The starting design was an antibody Fv that sat mainly on surface loops of bacterial inosine-5'-monophosphate dehydrogenase. All structures and binding effects described here were predicted by computation, and none was measured.

Target sequence: MHVSEIMTRDVHLVTPNDSIRDVARQMAENDIGFLPVEDHDRLVGMVTDRDIVVRGVADGLDPQAKVRDVMTTDVKYCFEDEEVDDVARNMGDIQVRRLPVVNRDKRLVGIVSLADAAREQPAAAGTGLKGVTMPGGEHNQSERH

Starting design: VH: QVQLQESGPGLVKPSETLSLTCTVSGFPVNFYDWHWVRQAPGKGLEWLGVINFKRRTYYNTPFTSRLTISVDTSKNQFSLKLSSVTAADTAVYYCARLDEDDPTHWGQGTLVTVSS VL: EIVLTQSPDFQSVTPKEKVTITCRASYSVSSNLHWYQQKPDQSPKLLIKHASKLVSGIPSRFSGSGSGTDFTLTINSLEAEDAATYYCQQTLLTPPTFGQGTKLEIK

Predicted structure:
């Protein structure tokens, strides 16, 4: 089973120049805590509600501060034609609950969640969920460029 | 092997339109982002613009009113038109694939002189 | 746009010496910074990608380091053929931008 068969294709996006206030509003309106950041049709970052709180509010940033000031540019992703089992294990290893999905040309085509993998692949998802909930390091994905 | 080759007139008169074509070998032109960069004699590299895989164009601010970049998928080519040229537009023009992937690819460059 | 400032603008160097060129970005580019060599009448040649990754076929005397805003290109034992102009480039955000260049000459 490929990731493309379970991924969410209707991806809400933000830009580096969007305000953190508008992004937080979009997160609230769509009940999402994670948004990919695109610049001129390229995936350049990710922003989470935690980023906004920890890097924005905690540092005293104005609600008009830009997404680029709080976003993560070390973006981890998977390919749409990868196996769900492999991706679920990798998500556990890198301790993430959501992952941008790209095509072979490295363009964003969707988002996969560990919850979606759990419904399709319970054994792999069990491993991934355990890894995600534990303290640990991240992998640097700057090399995907 | 991937190769990029610029072609077009080496001499353009002031107020006319500079027109260049980049022929791409080894990769389909319609699946990547394609850039134009120029270098005036003795100067640094200046990014002009890009046409991306969605066929959207983004131009460097000084060029937004004069620059057009387009793609011809049947010839596997992309093109540059720069209108209303002056002597300040004299430069070596490069086509390039400047995306994050390896390998990065540049054409050989072509000198365009703007002179009456 | 992200401004890249190189230092020095020019350096005259002796063969076999170690050469260091710096690039400072006006905004963090993480590791999305690349180094090019350009010889007269040639197109730019990629040396180092993503701050520190040596491109296949480039001599190992070239190395890159840094992340965020401060980056360094190092030539550990300069050869005569290394006389050229060197540029840093960022590709994190559009427009991709270049440093102003550093010209190396051999004494």
């Amino acid at each position: 089973m490929h990731v493309s068969e379970i991924m969410t294709r209707d991806v809400h996006l933000v830009t580096p120049n969007d305000s953190i206030r508008d992004v937080a509003r979009q997160m609230a309106e769509n009940d999402i805590g994670f948004l990919p950041v695109e610049d001129h049709d390229r995936l350049v970052g990710m922003v989470t509600d935690r980023d906004i709180v920890v890097r924005g509010v905690a540092d005293g940033l104005d609600p008009q501060a830009k997404v680029r000031d709080v976003m993560t540019t070390d973006v981890k992703y998977c390919f749409e034609d990868e196996e769900v089992d492999d991706v679920a294990r990798n998500m556990g290893d890198i301790q993430v609950r959501r992952l941008p999905v790209v095509n072979r040309d490295k363009r964003l085509v969707g988002i996969v969640s560990l919850a979606d993998a759990a419904r399709e692949q319970p054994a792999a998802a069990g491993t991934g969920l355990k890894g995600v909930t534990m303290p640990g390091g991240e992998h640097n994905q700057s090399e995907r460029h | 092997q991937v190769q990029l080759q610029e072609s077009g007139p080496g001499l353009v008169k002031p107020s006319e339109t500079l027109s260049l074509t980049c022929t791409v070998s080894g990769f389909p032109v319609n699946f990547y982002d394609w850039h134009w960069v120029r270098q005036a004699p003795g100067k640094g590299l200046e990014w002009l613009g890009v046409i991306n895989f969605k066929r959207r164009t983004y131009y460097n601010t000084p060029f937004t009113s004069r620059l057009t970049i387009s793609v011809d998928t049947s010839k596997n080519q992309f093109s540059l038109k720069l209108s209303s040229v002056t002597a300040a537009d004299t430069a070596v023009y490069y086509c390039a694939r400047l995306d994050e992937d390896d390998p990065t690819h540049w054409g050989q460059g072509t000198l365009v002189t703007v002179s009456s | 746009e992200i401004v890249l400032t190189q230092s020095p603008d020019f350096q005259s160097v002796t063969p076999k010496e170690k050469v260091t060129i710096t690039c400072r970005a006006s905004y963090s580019v993480s590791s999305n910074l690349h180094w090019y060599q350009q010889k007269p009448d040639q197109s730019p040649k990629l040396l180092i990608k993503h701050a520190s990754k040596l491109v296949s076929g480039i001599p190992s005397r070239f190395s890159g380091s840094g992340s965020g805003t401060d980056f360094t290109l190092t030539i550990n034992s300069l050869e005569a053929e290394d006389a050229a102009t060197y540029y840093c480039q960022q590709t994190l955000l559009t427009p991709p931008t270049f440093g102003q260049g550093t010209k190396l000459e051999i004494k």

Binder residues are marked HC (heavy chain) or LC (light chain) and numbered sequentially along each chain. HC Asn52 and Tyr58 hydrogen-bonded to target Asp41, while HC Lys54 and Arg56 formed salt bridges with it. HC Glu100 paired with target Arg42, and HC Phe53 rested on target Arg107. LC residues 91 to 94 ran along target Asp39, His40, Arg42 and Val44, and LC Tyr27 reached target Arg68. Each variant was built on and compared with the reference, the best design up to that point.

Variant 1, HC Phe31Ser with LC Tyr27Asn, was superior by the score. LC Tyr27 had lain against target Arg68 and hydrogen-bonded to its backbone, whereas the shorter asparagine bonded to target Asp69. HC position 31 only grazed target Asp105 in either form. Target Arg42 gained a salt bridge with HC Asp33 but lost its bonds to the backbone of LC Thr91 and Leu92. Neither edit could be credited alone, and both were carried forward.

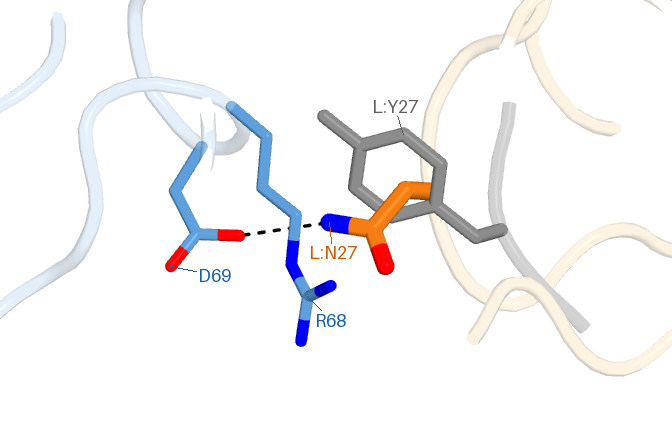
LC Tyr27Asn is shown with target Arg68 and Asp69, with the old side chain gray, the new one orange and target residues blue. These views use one predicted model apiece and draw its polar contacts as dashes; only those that persist from model to model count as bonds in the text.

Variant 2 combined HC Phe53Gln, Lys54Arg and Glu100Tyr, and predicted affinity fell. HC Gln53 exchanged packing on target Arg107 for hydrogen bonds to it, Asn103 and Asp105. However, HC Arg54 lay against the like-charged target Arg107 instead of pairing with Asp41. HC Tyr100 packed against target Tyr77 and Lys106, replacing a salt bridge to that lysine with a hydrogen bond. Poorer charge matching may have outweighed the new contacts.

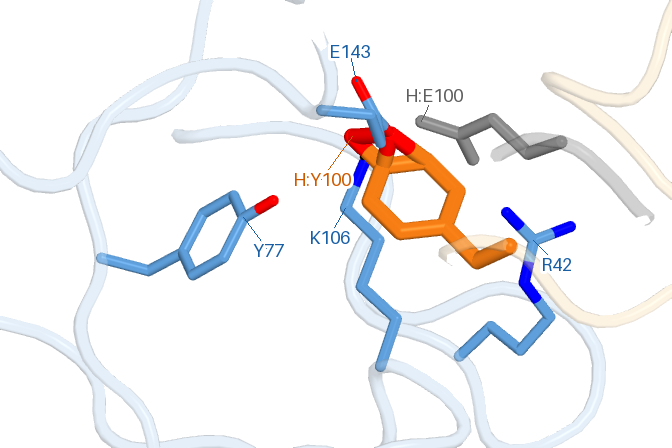
HC Glu100Tyr is shown among target Arg42, Tyr77, Lys106 and Glu143.

HC Asp33Glu and LC Asn27Arg, in variant 3, were predicted to be severely damaging. The original residues had supplied a salt bridge to target Arg42 and a hydrogen bond to target Asp69, respectively. The longer side chains may have fitted poorly despite suitable charges, but the binder could not be placed reliably enough to tell.

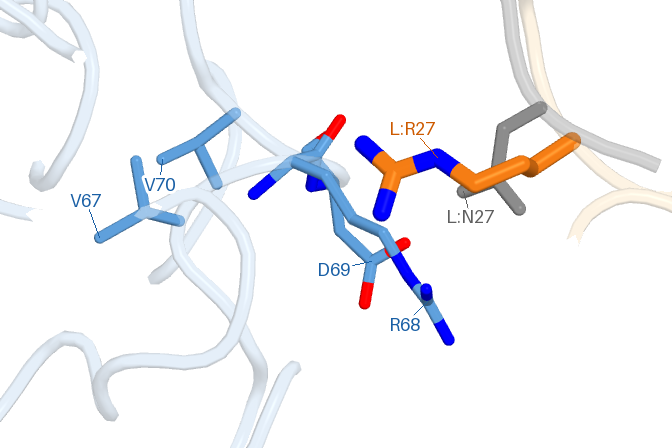
LC Asn27Arg is shown near target Arg68 and Asp69, with the variant laid onto the earlier design's pose.

HC Phe53Ser and Asp99Ala, in variant 4, were predicted to stabilize the complex. The serine hydrogen-bonded to target Arg107, where the phenyl ring had only packed. The alanine lightly touched target Arg104, whereas the aspartate had lacked a steady partner. The binder shifted, and HC Asp33 left target Arg42 to make a backbone hydrogen bond with target Asp105, despite their like charges. The HC Lys54 salt bridge to target Asp41 and the LC Asn27 bond to target Asp69 were lost. The smaller side chains perhaps allowed a better overall seating, and this variant became the reference.

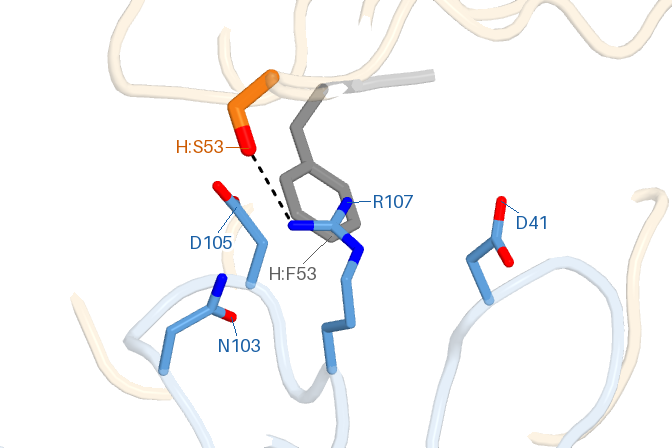
HC Phe53Ser is shown with target Asp41, Asn103, Asp105 and Arg107.

Variant 5 carried HC Asp33Phe and Ser53Phe and was far inferior by the score. HC Phe33 kept the backbone bond to target Asp105 and packed against Asp41 and Arg42, but forfeited the aspartate's salt bridge with target Arg107. HC Phe53 likewise traded a hydrogen bond to that arginine for packing. Although some bonds formed elsewhere, HC Arg97 lost its salt bridge to target Asp105, and HC Asp101 its bond to target Tyr77. The result suggested that target Arg107 was better served by polar partners.

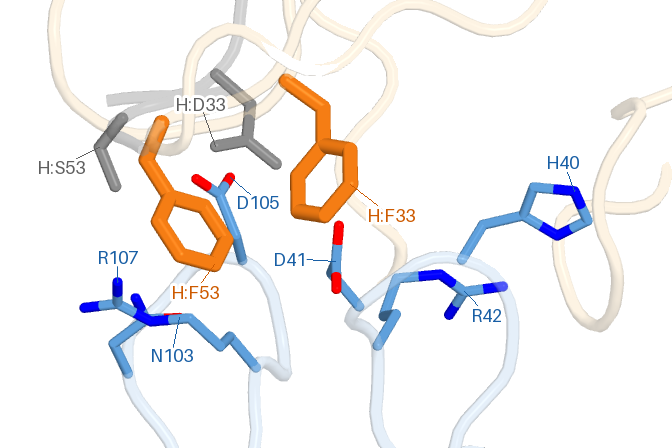
HC Asp33Phe and Ser53Phe are shown with target Asp41, Arg42, Asp105 and Arg107.

With LC His50Ser and Thr94Ser in variant 6, predicted affinity fell sharply. Local contacts did not explain this: LC position 50 had no steady partner either way, and LC Ser94 kept the backbone bond to target Asp39 and the packing on His40. The effect may have been indirect, since losses elsewhere included the salt bridge between HC Glu100 and target Lys106.

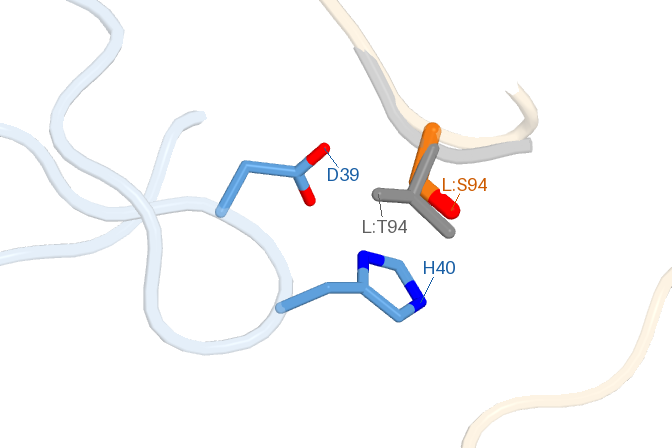
LC Thr94Ser is shown beside target Asp39 and His40.

Variant 7 introduced HC Asn52Gln, HC Arg97Tyr and LC Leu92Val, which together were predicted to destabilize the complex greatly. In the reference, HC Asn52 hydrogen-bonded to target Asp41, HC Arg97 paired with target Asp105, and LC Leu92 lay against target Val44 and Thr73. Tyrosine could not have preserved that charge pair, but no dependable arrangement emerged to show the new contacts.

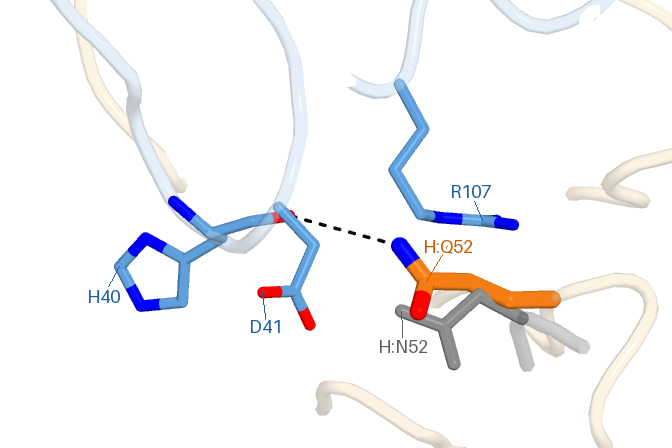
HC Asn52Gln is shown with target His40, Asp41 and Arg107.

Variant 8, which joined HC Arg97Tyr to LC His50Ser and Leu92Ile, was far inferior by the score. Its placement was also uncertain. Like variant 7, it removed the positive partner of target Asp105 and put a beta-branched residue where leucine had met target Val44 and Thr73. Either change could have mattered, as could the edit at LC His50, despite its lack of steady contact.

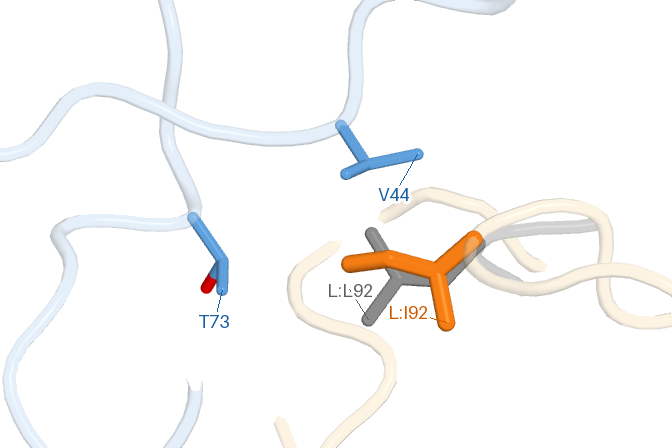
LC Leu92Ile is shown near target Val44 and Thr73.

In variant 9, HC Ser53Phe and LC Lys53Thr were predicted to be highly damaging. They replaced the serine bonded to target Arg107 and the lysine lying against target Glu143. The modelled complex was too uncertain to assign new contacts or separate the two effects.

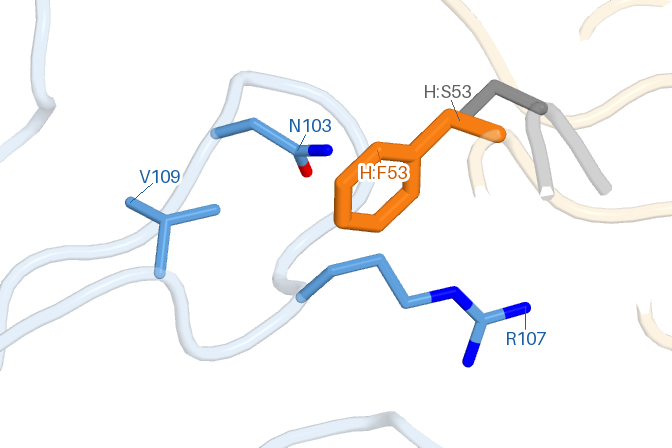
HC Ser53Phe is shown with target Asn103, Arg107 and Val109.

Variant 10 comprised HC Tyr58Glu, LC Lys53Thr and LC Thr94Ala, and predicted affinity dropped steeply. HC Tyr58 had covered target His40 and Asp41, LC Thr94 had also leaned on that histidine, and LC Lys53 had met target Glu143. No reliable pose was obtained, although a glutamate beside target Asp41 would plausibly have been repelled.

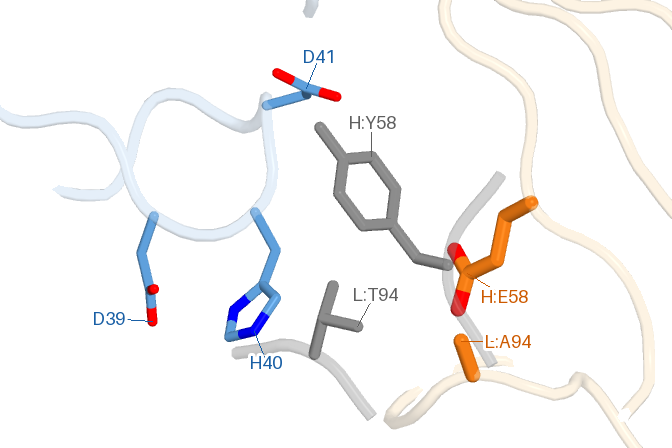
HC Tyr58Glu and LC Thr94Ala are shown with target Asp39, His40 and Asp41.

HC Tyr58Phe, HC Asp101Glu and LC Thr91Glu made variant 11 much inferior by the score. HC Phe58 retained the ring packing but lacked the hydroxyl for bonding to target Asp41. HC Asp101 had bonded to target Tyr77 and touched Phe79, whereas the longer glutamate approached the negatively charged target Asp105. LC Glu91 kept the backbone bond to target Arg42. Lost hydrogen bonds and added repulsion may both have contributed.

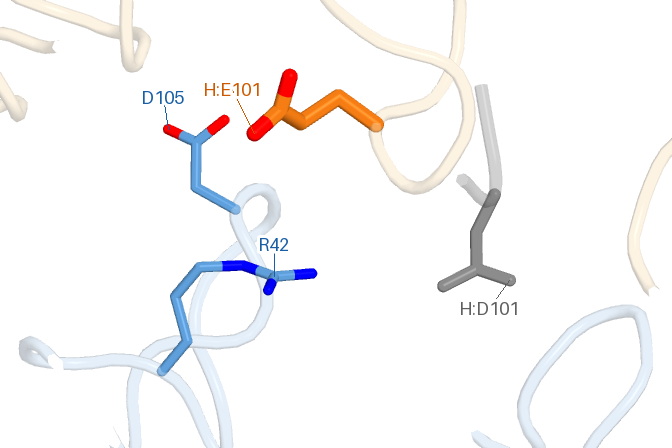
HC Asp101Glu is shown with target Arg42 and Asp105, with the old binder laid onto the new pose.

Variant 12, LC His50Asp with Thr94Asn, was predicted to destabilize the complex severely. LC Thr94 had engaged target Asp39 through its backbone and packed against His40, while LC His50 had no persistent contact. The variant's position on the target was unresolved, leaving the cause open.

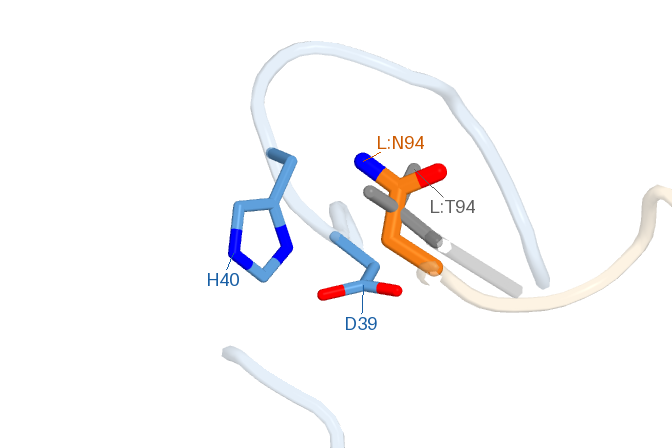
LC Thr94Asn is shown beside target Asp39 and His40.

For variant 13, HC Asp101Phe with LC Lys53Thr, predicted affinity fell. The phenyl ring spread across target Tyr77, Phe79, Arg104 and Lys106 but could not reproduce the aspartate's hydrogen bond to Tyr77. LC Thr53 touched target His145 in place of Glu143. Broader packing apparently did not repay these losses. Because this variant kept a defined pose, LC Lys53Thr alone seemed unlikely to explain the uncertain placement of variants 9 and 10.

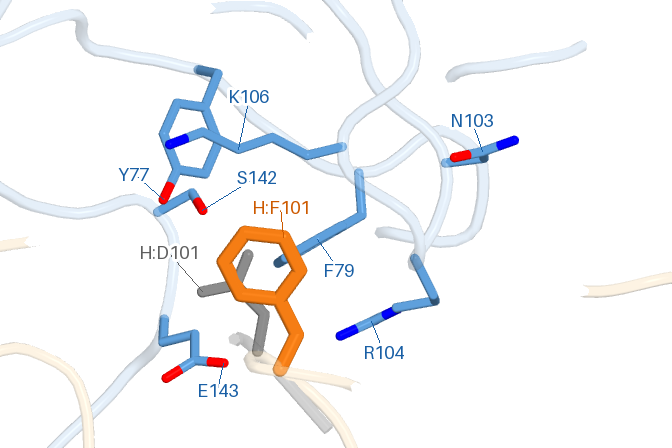
HC Asp101Phe is shown among target Tyr77, Phe79, Arg104 and Lys106.

Variant 14 paired HC Ser53Phe with Tyr58Asp and was predicted to be very damaging. It removed the hydroxyl groups that had bonded to target Arg107 and Asp41, and yielded no trustworthy pose. As in variant 10, an acid at HC position 58 probably suited target Asp41 poorly.

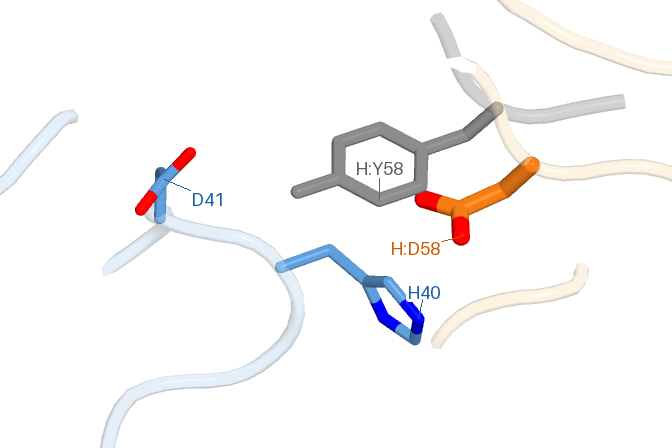
HC Tyr58Asp is shown near target His40 and Asp41.

With LC Asn27Tyr, Ser30Gly and Asn32His in variant 15, predicted affinity rose. LC Asn27 had been without a steady partner since variant 4, and the restored tyrosine again lay against target Arg68 and bonded to its backbone. LC Gly30 only brushed target Thr73 and Asp74, where serine had packed against Thr73. LC His32 bonded to the backbone of target Thr73, replacing the asparagine's bond to Lys106. LC Leu92 regained its backbone bond to target Arg42, while HC Asp33 lost its salt bridge to target Arg107. The LC loop may have fitted better as a whole, and all three edits were kept.

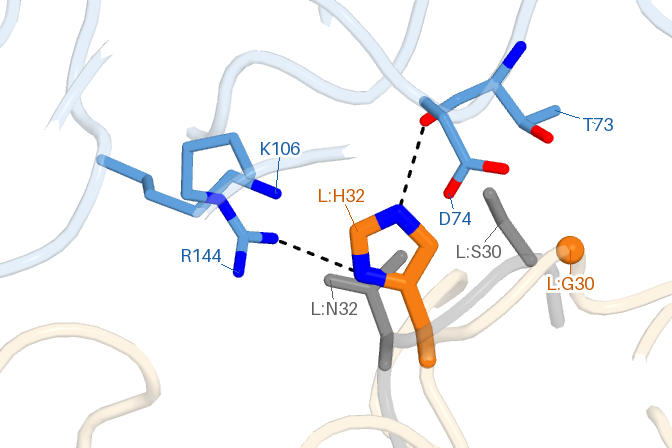
LC Asn32His and Ser30Gly are shown with target Thr73, Asp74, Lys106 and Arg144.

Variant 15 was the best design overall, far superior to the start by the score and with a confidently predicted interface. Its net edits were HC Phe31Ser, Phe53Ser and Asp99Ala, and LC Ser30Gly and Asn32His.

Final design: VH: QVQLQESGPGLVKPSETLSLTCTVSGFPVNSYDWHWVRQAPGKGLEWLGVINSKRRTYYNTPFTSRLTISVDTSKNQFSLKLSSVTAADTAVYYCARLAEDDPTHWGQGTLVTVSS VL: EIVLTQSPDFQSVTPKEKVTITCRASYSVGSHLHWYQQKPDQSPKLLIKHASKLVSGIPSRFSGSGSGTDFTLTINSLEAEDAATYYCQQTLLTPPTFGQGTKLEIK

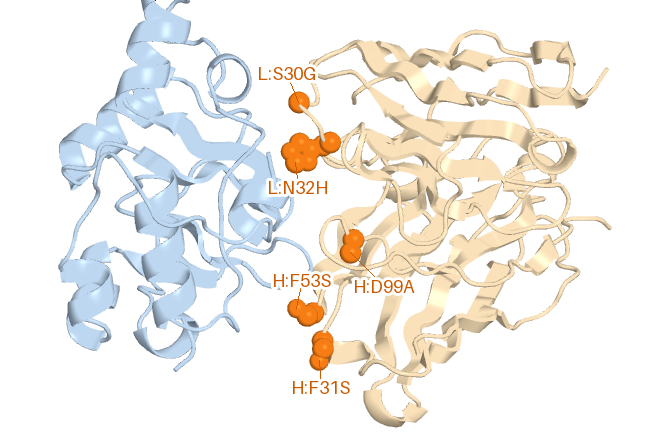
The whole final complex is shown with the target pale blue, the binder pale orange and side chains that differ from the start as orange spheres.

The predictions favored a largely polar binder matched to the target's charged loops, although no edit was tested alone. Target Asp41 was held by an amide at HC Asn52, a positive charge at HC Arg56 and a hydroxyl-bearing ring at HC Tyr58. HC Arg97 paired with target Asp105, HC Glu100 with target Arg42 and Lys106, and the short acid HC Asp101 bonded to target Tyr77. LC Thr91, Leu92, Leu93 and Thr94 supplied backbone bonds and packing along target Asp39 to Val44, while LC Tyr27, His32 and Lys53 bonded to the target backbone at Arg68, Thr73 and Glu143. Small residues were favored at HC positions 31, 53 and 99 and LC position 30. The predictions disfavored combinations that placed an acid at HC position 58, exchanged polar residues at HC positions 33, 53, 97, 100 or 101 for aromatic rings, or replaced LC His50, Lys53, Leu92 or Thr94.